# Side-chain preferences of a minibinder against cystatin-B

The binder covers a surface of cystatin-B, from the fish group Clupeocephala, where a helix lies beside strands and their connecting loops. Nonpolar side chains occupy the middle of this surface, and charged ones border it. The 94-residue minibinder meets it with two helices. All structures and binding outcomes described here come from computation, and none has been measured.

Target sequence: MFYMWTESEQFGIMSMTGMSSELQDAIPEVQIICRKIRPHAEIQAGKNYYVFIAVKYKTQLVNGTNYFIKVHVGGDEYVHLRVYESLPHAGSKLELCGIQMSKTRFDPVEFF

Starting binder sequence: SKIREIRIKFFDAVVEIMEELFEGGGGSKKTRKLYAALLRFYIAVENGDEEDEDEEEKFFKKFLKLFKKSKIEDKKLIKLVKKLVKLFKEIRKQ

Predicted complex (target, then binder):
Amino acid sequence: MFYMWTESEQFGIMSMTGMSSELQDAIPEVQIICRKIRPHAEIQAGKNYYVFIAVKYKTQLVNGTNYFIKVHVGGDEYVHLRVYESLPHAGSKLELCGIQMSKTRFDPVEFF
Amino acid sequence: SKIREIRIKFFDAVVEIMEELFEGGGGSKKTRKLYAALLRFYIAVENGDEEDEDEEEKFFKKFLKLFKKSKIEDKKLIKLVKKLVKLFKEIRKQ
Repeated sequence: MFYMWTESEQFGIMSMTGMSSELQDAIPEVQIICRKIRPHAEIQAGKNYYVFIAVKYKTQLVNGTNYFIKVHVGGDEYVHLRVYESLPHAGSKLELCGIQMSKTRFDPVEFF
Repeated sequence: SKIREIRIKFFDAVVEIMEELFEGGGGSKKTRKLYAALLRFYIAVENGDEEDEDEEEKFFKKFLKLFKKSKIEDKKLIKLVKKLVKLFKEIRKQ
């Protein structure tokens, strides 16, 4: 019953992909995620970034959480990350799902 | 160059302050506000061109005001903030 919301009854199906946040300023918890993911992001990008500071992010609930994070990496260069975090009972494991390179401060954070 | 070296040190000080804020129990409303203000200041300085000097000063003053109000007694954090102030003043001289 409580998995069926009505309003919430559709959340049982949509909670996998339908619940998202608006764009927010980065918070300490998001920066911690970036710190943990940074080695994976640098390997996948084939680059060693000078800095790796989260500036903006939004989330999407998907039996866990997808984080879409705008990260400053030096000069006027940014990257956008997709990072999956599993639910707490599954260990809150982090996975780098994708990286969009060569972004600017003006590029919007989109779901991808 | 000397300005590039000063900016590197400034950035490193910002990162150390951010880390100290959340290692010290960064869940409090006070430390979250400081983190947000510091991030805004960082962005203003990193995006800084000559037309944005007022924005840099605005966020710098906001961060310092919040830090002073916080009455935080963490000696490491206080030392880092003093270093940040010195480095920002050096950047503004250039």

Initially, the binder's first helix rests against target Y50, I53, P28 and I32, while its second runs from target E29 past V55 to H72 and R105. Each variant introduces substitutions into the best design so far and is compared with it.

## 1. I8N and M18L

On the first helix, I8N replaces a contact with target Y50, and M18L one with target I53. The pair is predicted to compromise affinity severely and is not kept. N8 has no steady partner, L18 only grazes I53, and binder R40 loses its salt bridge to target D25. Reduced nonpolar packing may be responsible, although neither substitution is tested alone.

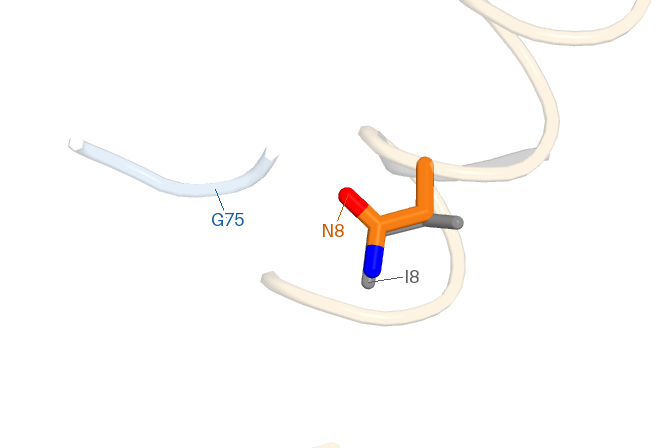
I8N near target G75, with the old binder laid onto the new pose, the old side chain gray, the new one orange and target residues blue. Each close-up shows one of several predicted models, with close polar atoms joined by dashes; a bond that most other predictions lack is treated as absent in the text.

## 2. V15T and Y42Q

V15T and Y42Q change two residues that touch target I53; the tyrosine also packs against and hydrogen-bonds to target H72. In the computational screen, binding is predicted to stay about the same, so the starting design remains. Q42 keeps I53 but loses H72, and T15 hardly reaches I53. New packing, including binder V14 against I53, may compensate.

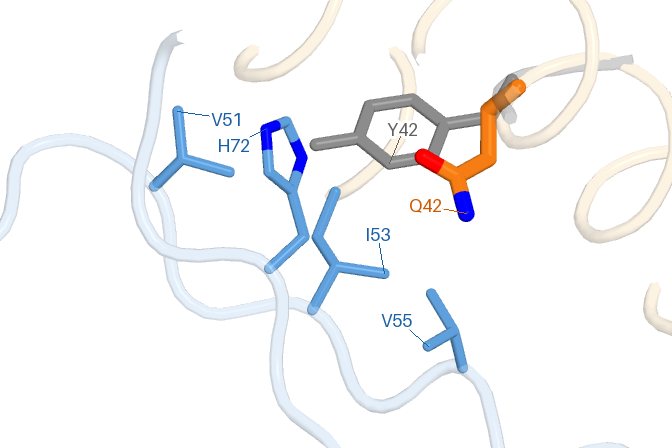
Y42Q beside target V51, I53, V55 and H72.

## 3. V15T and Y35W

V15T, at the target I53 contact, now accompanies Y35W, where the second helix meets target I27 and P28. The pair likely leaves predicted complex formation unaffected and is not retained. T15 holds I53, and W35 adds target Q31 to the tyrosine's partners, while binder I8 leaves target Y50. Position 35 apparently has room for a larger ring here.

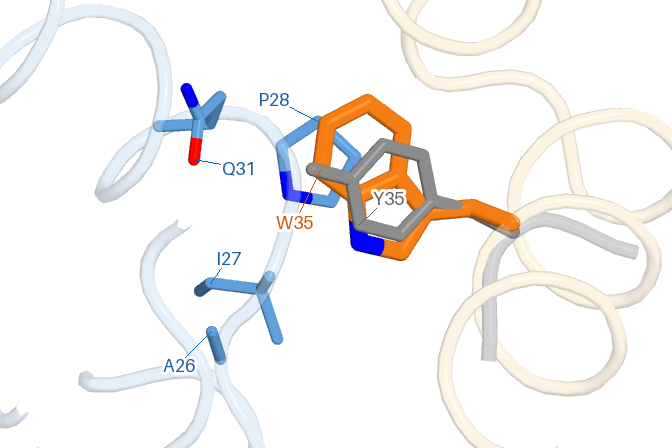
Y35W beside target A26, I27, P28 and Q31.

## 4. R32S and Y35W

R32S replaces an arginine that forms a salt bridge with target E29, and Y35W again changes the ring against target I27 and P28. Introduced into the best design so far, they greatly loosen modelled binding and are discarded. W35 touches target A26, I27, P28 and Q31, but S32 has no lasting contact. Since variant 3 tolerates Y35W, the missing arginine is the likelier cause.

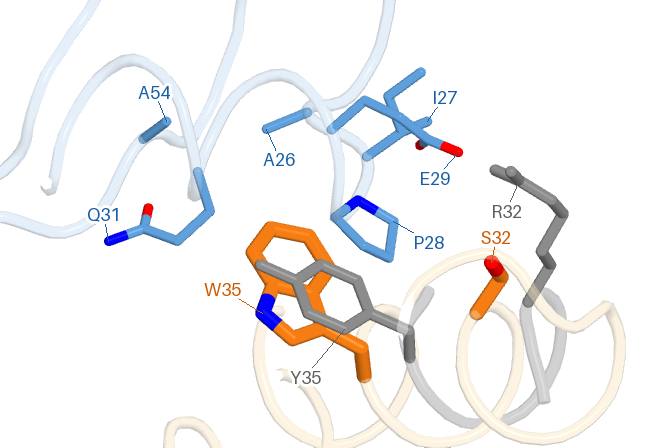
Y35W and R32S near target A26, I27, P28, E29 and Q31.

## 5. L39W and N47Y

L39W enlarges a residue lying against target A26 and V55, and N47Y one against target R105. The substitutions sharply compromise predicted affinity and are dropped. The binder cannot be placed reliably, so contacts offer no explanation. Crowding by the tryptophan is only a possibility.

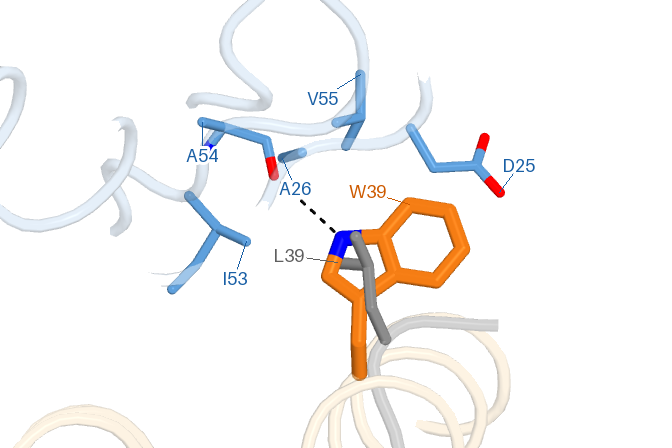
L39W with target D25, A26, I53, A54 and V55.

## 6. Y35F and L39P

Y35F removes a hydroxyl beside target I27 and P28, while L39P replaces the leucine on target A26 and V55. The screen predicts much weaker binding, and the starting design stands. The binder shifts, leaving both new residues with only glancing contacts. Proline lacks the backbone hydrogen-bond donor that a helix uses and may distort the second helix.

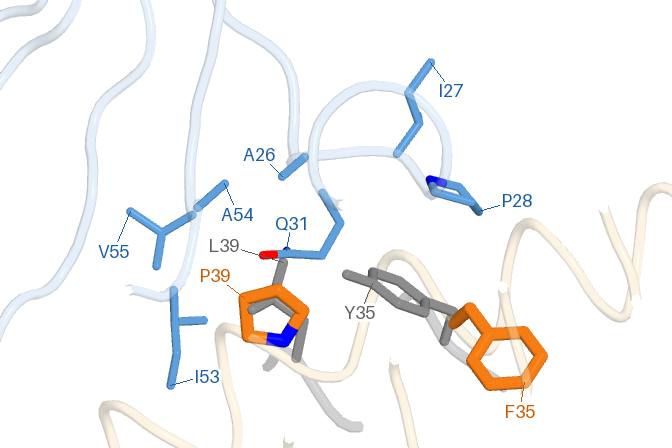
L39P and Y35F near target P28, Q31, I53, A54 and V55.

## 7. E46N and N47W

E46N and N47W alter neighbours that touch target H72 and R105, respectively. Together they likely disfavor complex formation in the model, and neither is kept. Both make backbone hydrogen bonds with R105, and W47 lies against target K56, K70 and R105. These gains may not repay the loss of H72 packing and of a negative charge near a basic patch.

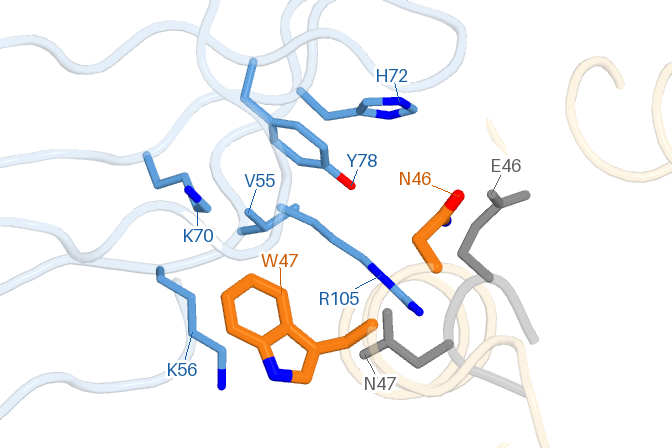
N47W and E46N near target K56, K70, H72 and R105, with the old binder laid onto the new pose.

## 8. F11Y and V15Y

F11Y adds a hydroxyl to a ring that skims target Y50 and V51, and V15Y enlarges the residue on target I53. Placed in the best design so far, they tighten predicted binding, and both are carried forward. Y11 packs against target H72, while Y15 spans target F52 and I53 and hydrogen-bonds to R38. Binder E19 also gains a salt bridge to target R35. The tyrosines plausibly help by combining reach, ring packing and a polar tip, but their contributions cannot be separated.

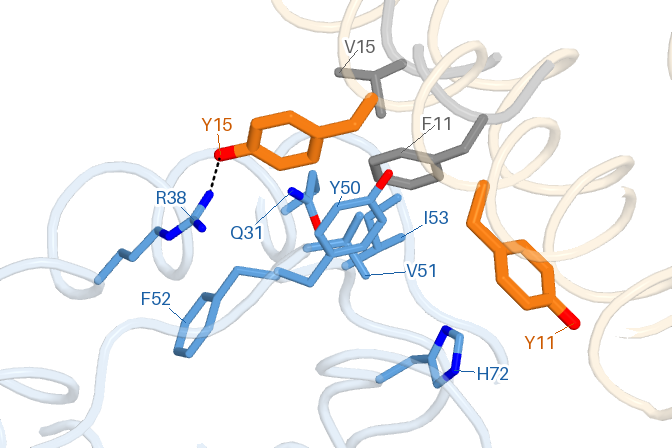
V15Y and F11Y among target R38, Y50, V51, F52, I53 and H72.

## 9. E23W and D49E

E23W replaces a salt-bridge partner of target R35, and D49E lengthens a loop residue that scarcely reaches target R105. The pair is expected to spare affinity and is not adopted. W23 rests on R35, and E49 forms a salt bridge with R105. One charge pair may simply offset the other.

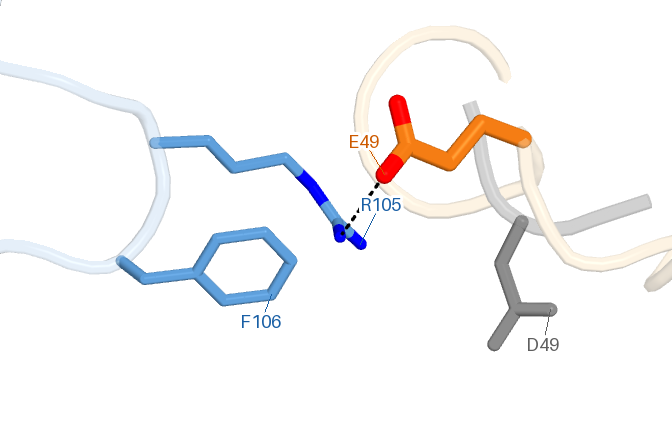
D49E near target R105 and F106, with the old binder laid onto the new pose.

## 10. F22W and Y35W

F22W enlarges the ring on target I32 and R35, and Y35W the ring on target P28 and Q31. The screen predicts weaker binding, so both are set aside. The tryptophans keep those partners, and W35 adds I32, but binder E19, R32 and L39 each lose some packing. Two bulky rings together may disturb the fit of their neighbours.

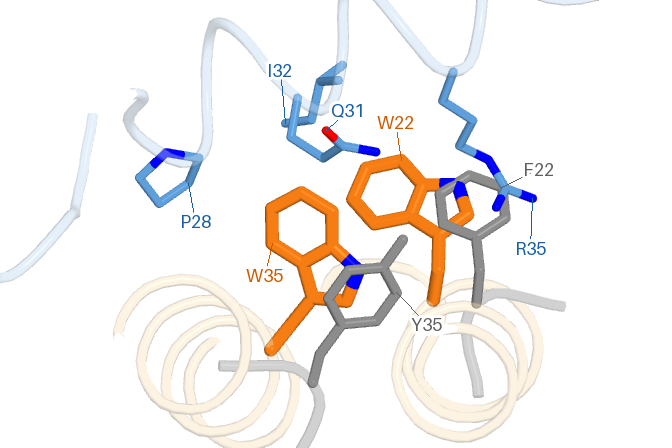
Y35W and F22W beside target P28, Q31, I32 and R35.

## 11. E19Y and R40N

E19Y and R40N replace residues that form salt bridges with target R35 and D25, respectively. They likely disfavor complex formation, by a large computed margin, and are rejected. Neither new residue holds a steady contact. Losing charge pairing on both helices is a reasonable explanation, though the share of each is unknown.

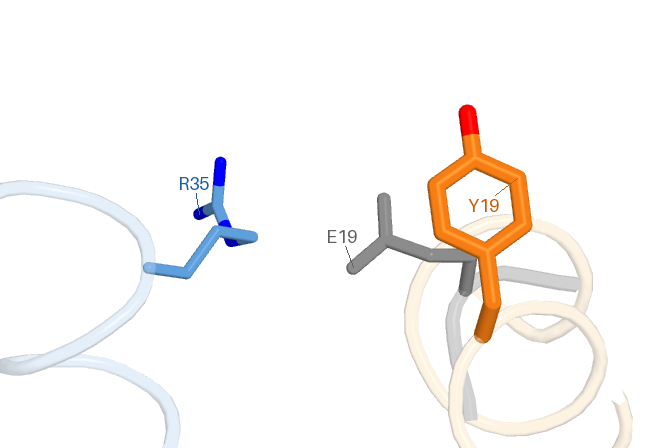
E19Y near target R35.

## 12. Y15D and L39S

Y15D replaces the tyrosine touching target R38, F52 and I53, and L39S the leucine now on target A26 and I27. Built into the best design so far, they loosen predicted binding and are not kept. D15 forms salt bridges with target R35 and R38 and hydrogen-bonds to the F52 backbone, while S39 hydrogen-bonds to target Q31. Polar groups must shed water to make such bonds, which may leave them poor replacements for nonpolar packing.

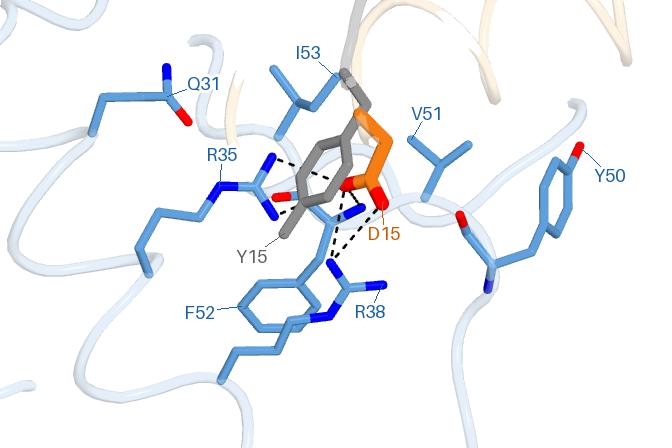
Y15D among target R35, R38, V51, F52 and I53.

## 13. Y35R and A36P

Y35R changes the ring on target P28 and Q31, and A36P the adjacent alanine, also on P28. The pair heavily compromises computed affinity and is discarded. Both new residues touch P28, but the Q31 contact disappears, as does the salt bridge from binder R32 to target E29. A helix strained by proline, the missing ring, or both could be responsible.

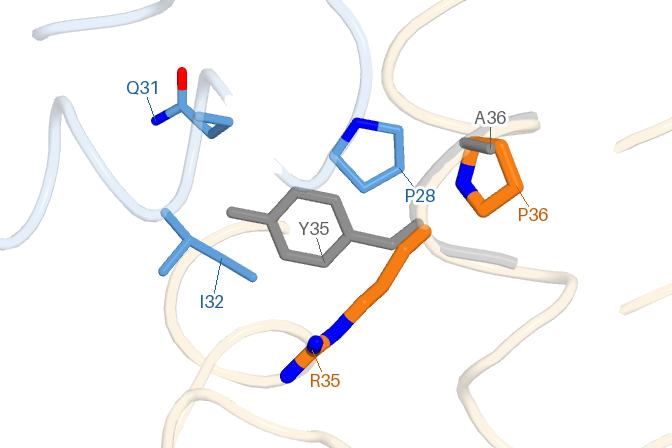
Y35R and A36P beside target P28, Q31 and I32.

## 14. D12K and Y42H

D12K reverses a charge beside target Y50, and Y42H shrinks the ring on target I53, V55 and H72. In the screen, the pair is predicted to strengthen binding, and it becomes part of the best design so far. K12 lies against target V51, while H42 keeps I53 and the hydrogen bond to H72. Binder Y11, V14 and M18 gain packing on target V51, I53 and Q31, respectively. The first helix may therefore sit more snugly, although neither substitution can be credited alone.

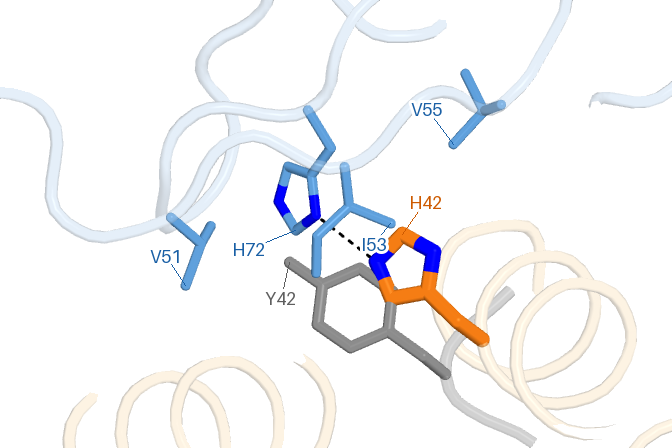
Y42H beside target V51, I53, V55 and H72.

## 15. K12W and S28I

K12W replaces the lysine on target V51, and S28I a loop serine without a steady partner. They likely leave modelled complex formation unaffected and are not carried forward. W12 covers target Y50 and V51, and I28 reaches target I32, but binder Y11 loses V51. The added packing may partly displace existing packing.

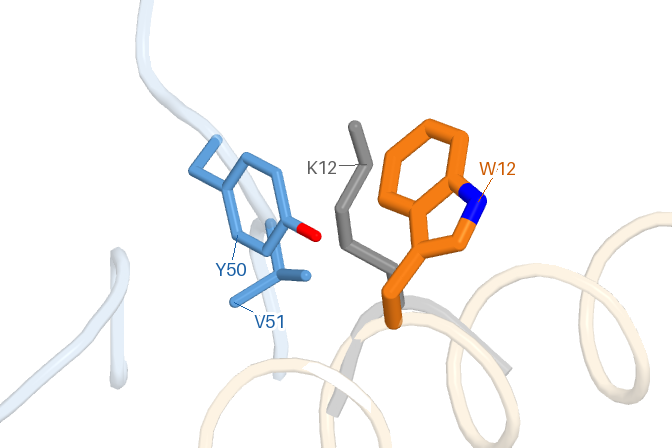
K12W beside target Y50 and V51.

## 16. F22Y and L39M

F22Y modifies the ring on target Y3, I32 and R35, and L39M the leucine on target I27, P28 and Q31. Added to the best design so far, they preserve predicted binding and are not adopted. Y22 loses Y3, while M39 keeps the leucine's partners and adds target A26. Both resemble the residues they replace, which probably explains the tolerance.

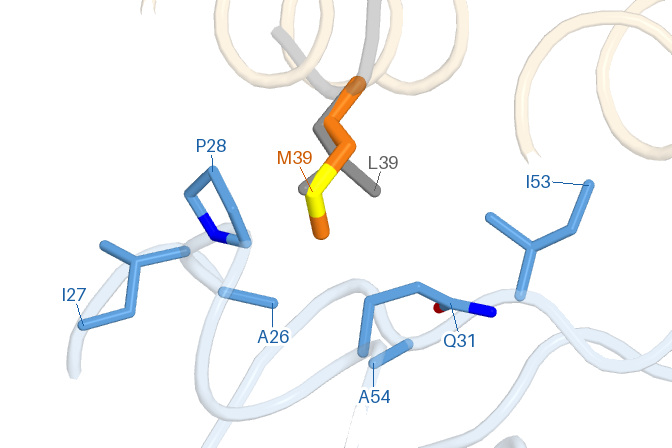
L39M among target A26, I27, P28 and Q31.

## 17. I8Y and T31M

I8Y and T31M change residues that only brush target G75 and W5, respectively. The substitutions spare predicted affinity, and the best design so far stands. Y8 packs against target Y50, G74 and G75, whereas M31 finds no stable contact. Extra packing at this edge seems to add little.

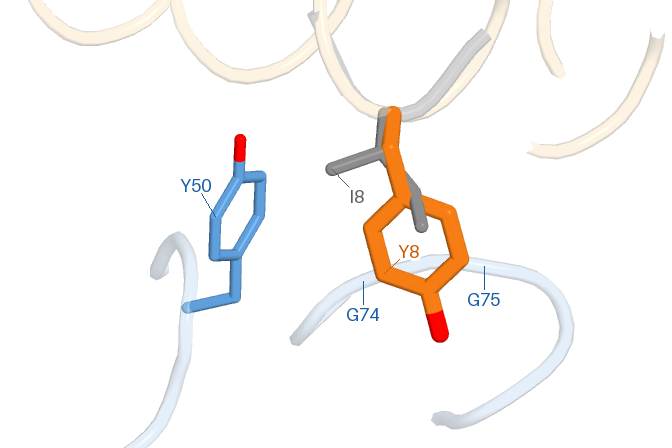
I8Y beside target Y50, G74 and G75.

## 18. V14L and M18I

V14L and M18I reshape two residues on target I53, the methionine also touching target Q31. The screen predicts weakened binding, and the pair is dropped. I18 retains both partners, but L14 scarcely meets I53, and binder Y11 and K12 lose target V51. Side-chain shape, beyond nonpolar character alone, appears to matter here.

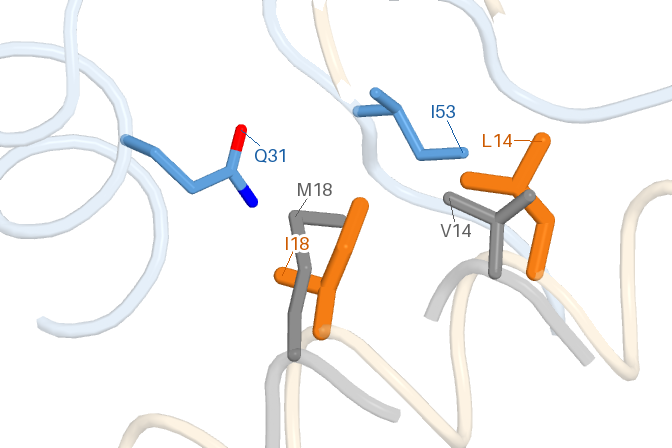
M18I and V14L beside target Q31 and I53.

## 19. K12W and E23Y

K12W again replaces the lysine on target V51, now with E23Y at a glutamate in slight contact with target R35. The pair likely leaves computed complex formation unaffected and is not retained. W12 meets target Y50, and Y23 packs against and hydrogen-bonds to R35. The loss of V51 by binder positions 11 and 12 may cancel these gains.

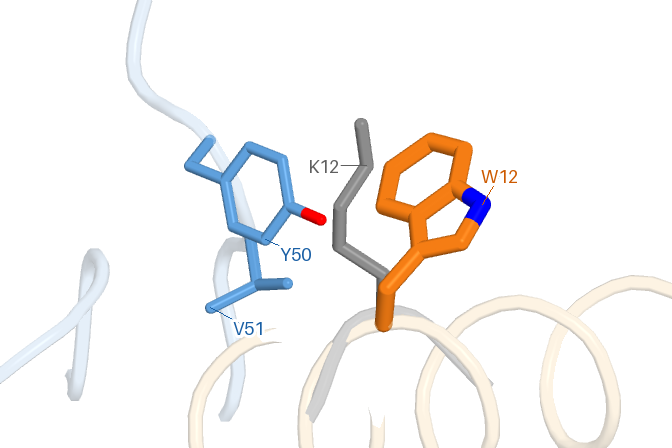
K12W near target Y50 and V51.

## The resulting design and the target's preferences

The best design overall is variant 14, which carries F11Y, D12K, V15Y and Y42H. It is predicted to bind far better than the starting design, and its interface is modelled with confidence.

Final binder sequence: SKIREIRIKFYKAVYEIMEELFEGGGGSKKTRKLYAALLRFHIAVENGDEEDEDEEEKFFKKFLKLFKKSKIEDKKLIKLVKKLVKLFKEIRKQ

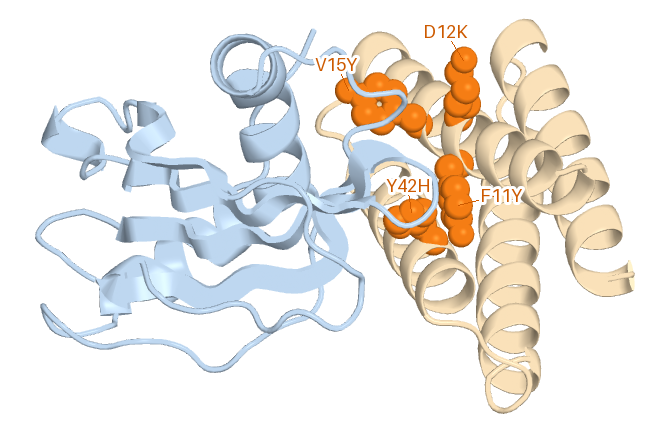
The final complex, with the target pale blue, the binder pale orange and side chains that differ from the start as orange spheres.

The predictions favor close packing around target V51, I53 and H72. On the binder, this means tyrosines at 11 and 15, the latter reaching target R38, alongside V14 and M18, with K12 and a compact, hydrogen-bonding H42 as a favorable pair. Around target P28, Q31 and I32, they favor aromatic rings at binder positions 22 and 35 and leucine or methionine at 39. At the border, they favor complementary charges: binder E19, R32 and R40 opposite target R35, E29 and D25, respectively.

Because substitutions come in pairs, preferences at single positions remain inferences. With that limit, the predictions argue against proline within the second helix, removal of the border salt bridges, reshaping of binder positions 14 and 18, and tryptophan at both 22 and 35. Variants with a very bulky or small polar residue at 39, or a large ring at 47, also fare worse. Added peripheral contacts bring little predicted benefit compared with a well-fitted centre and intact charge pairs.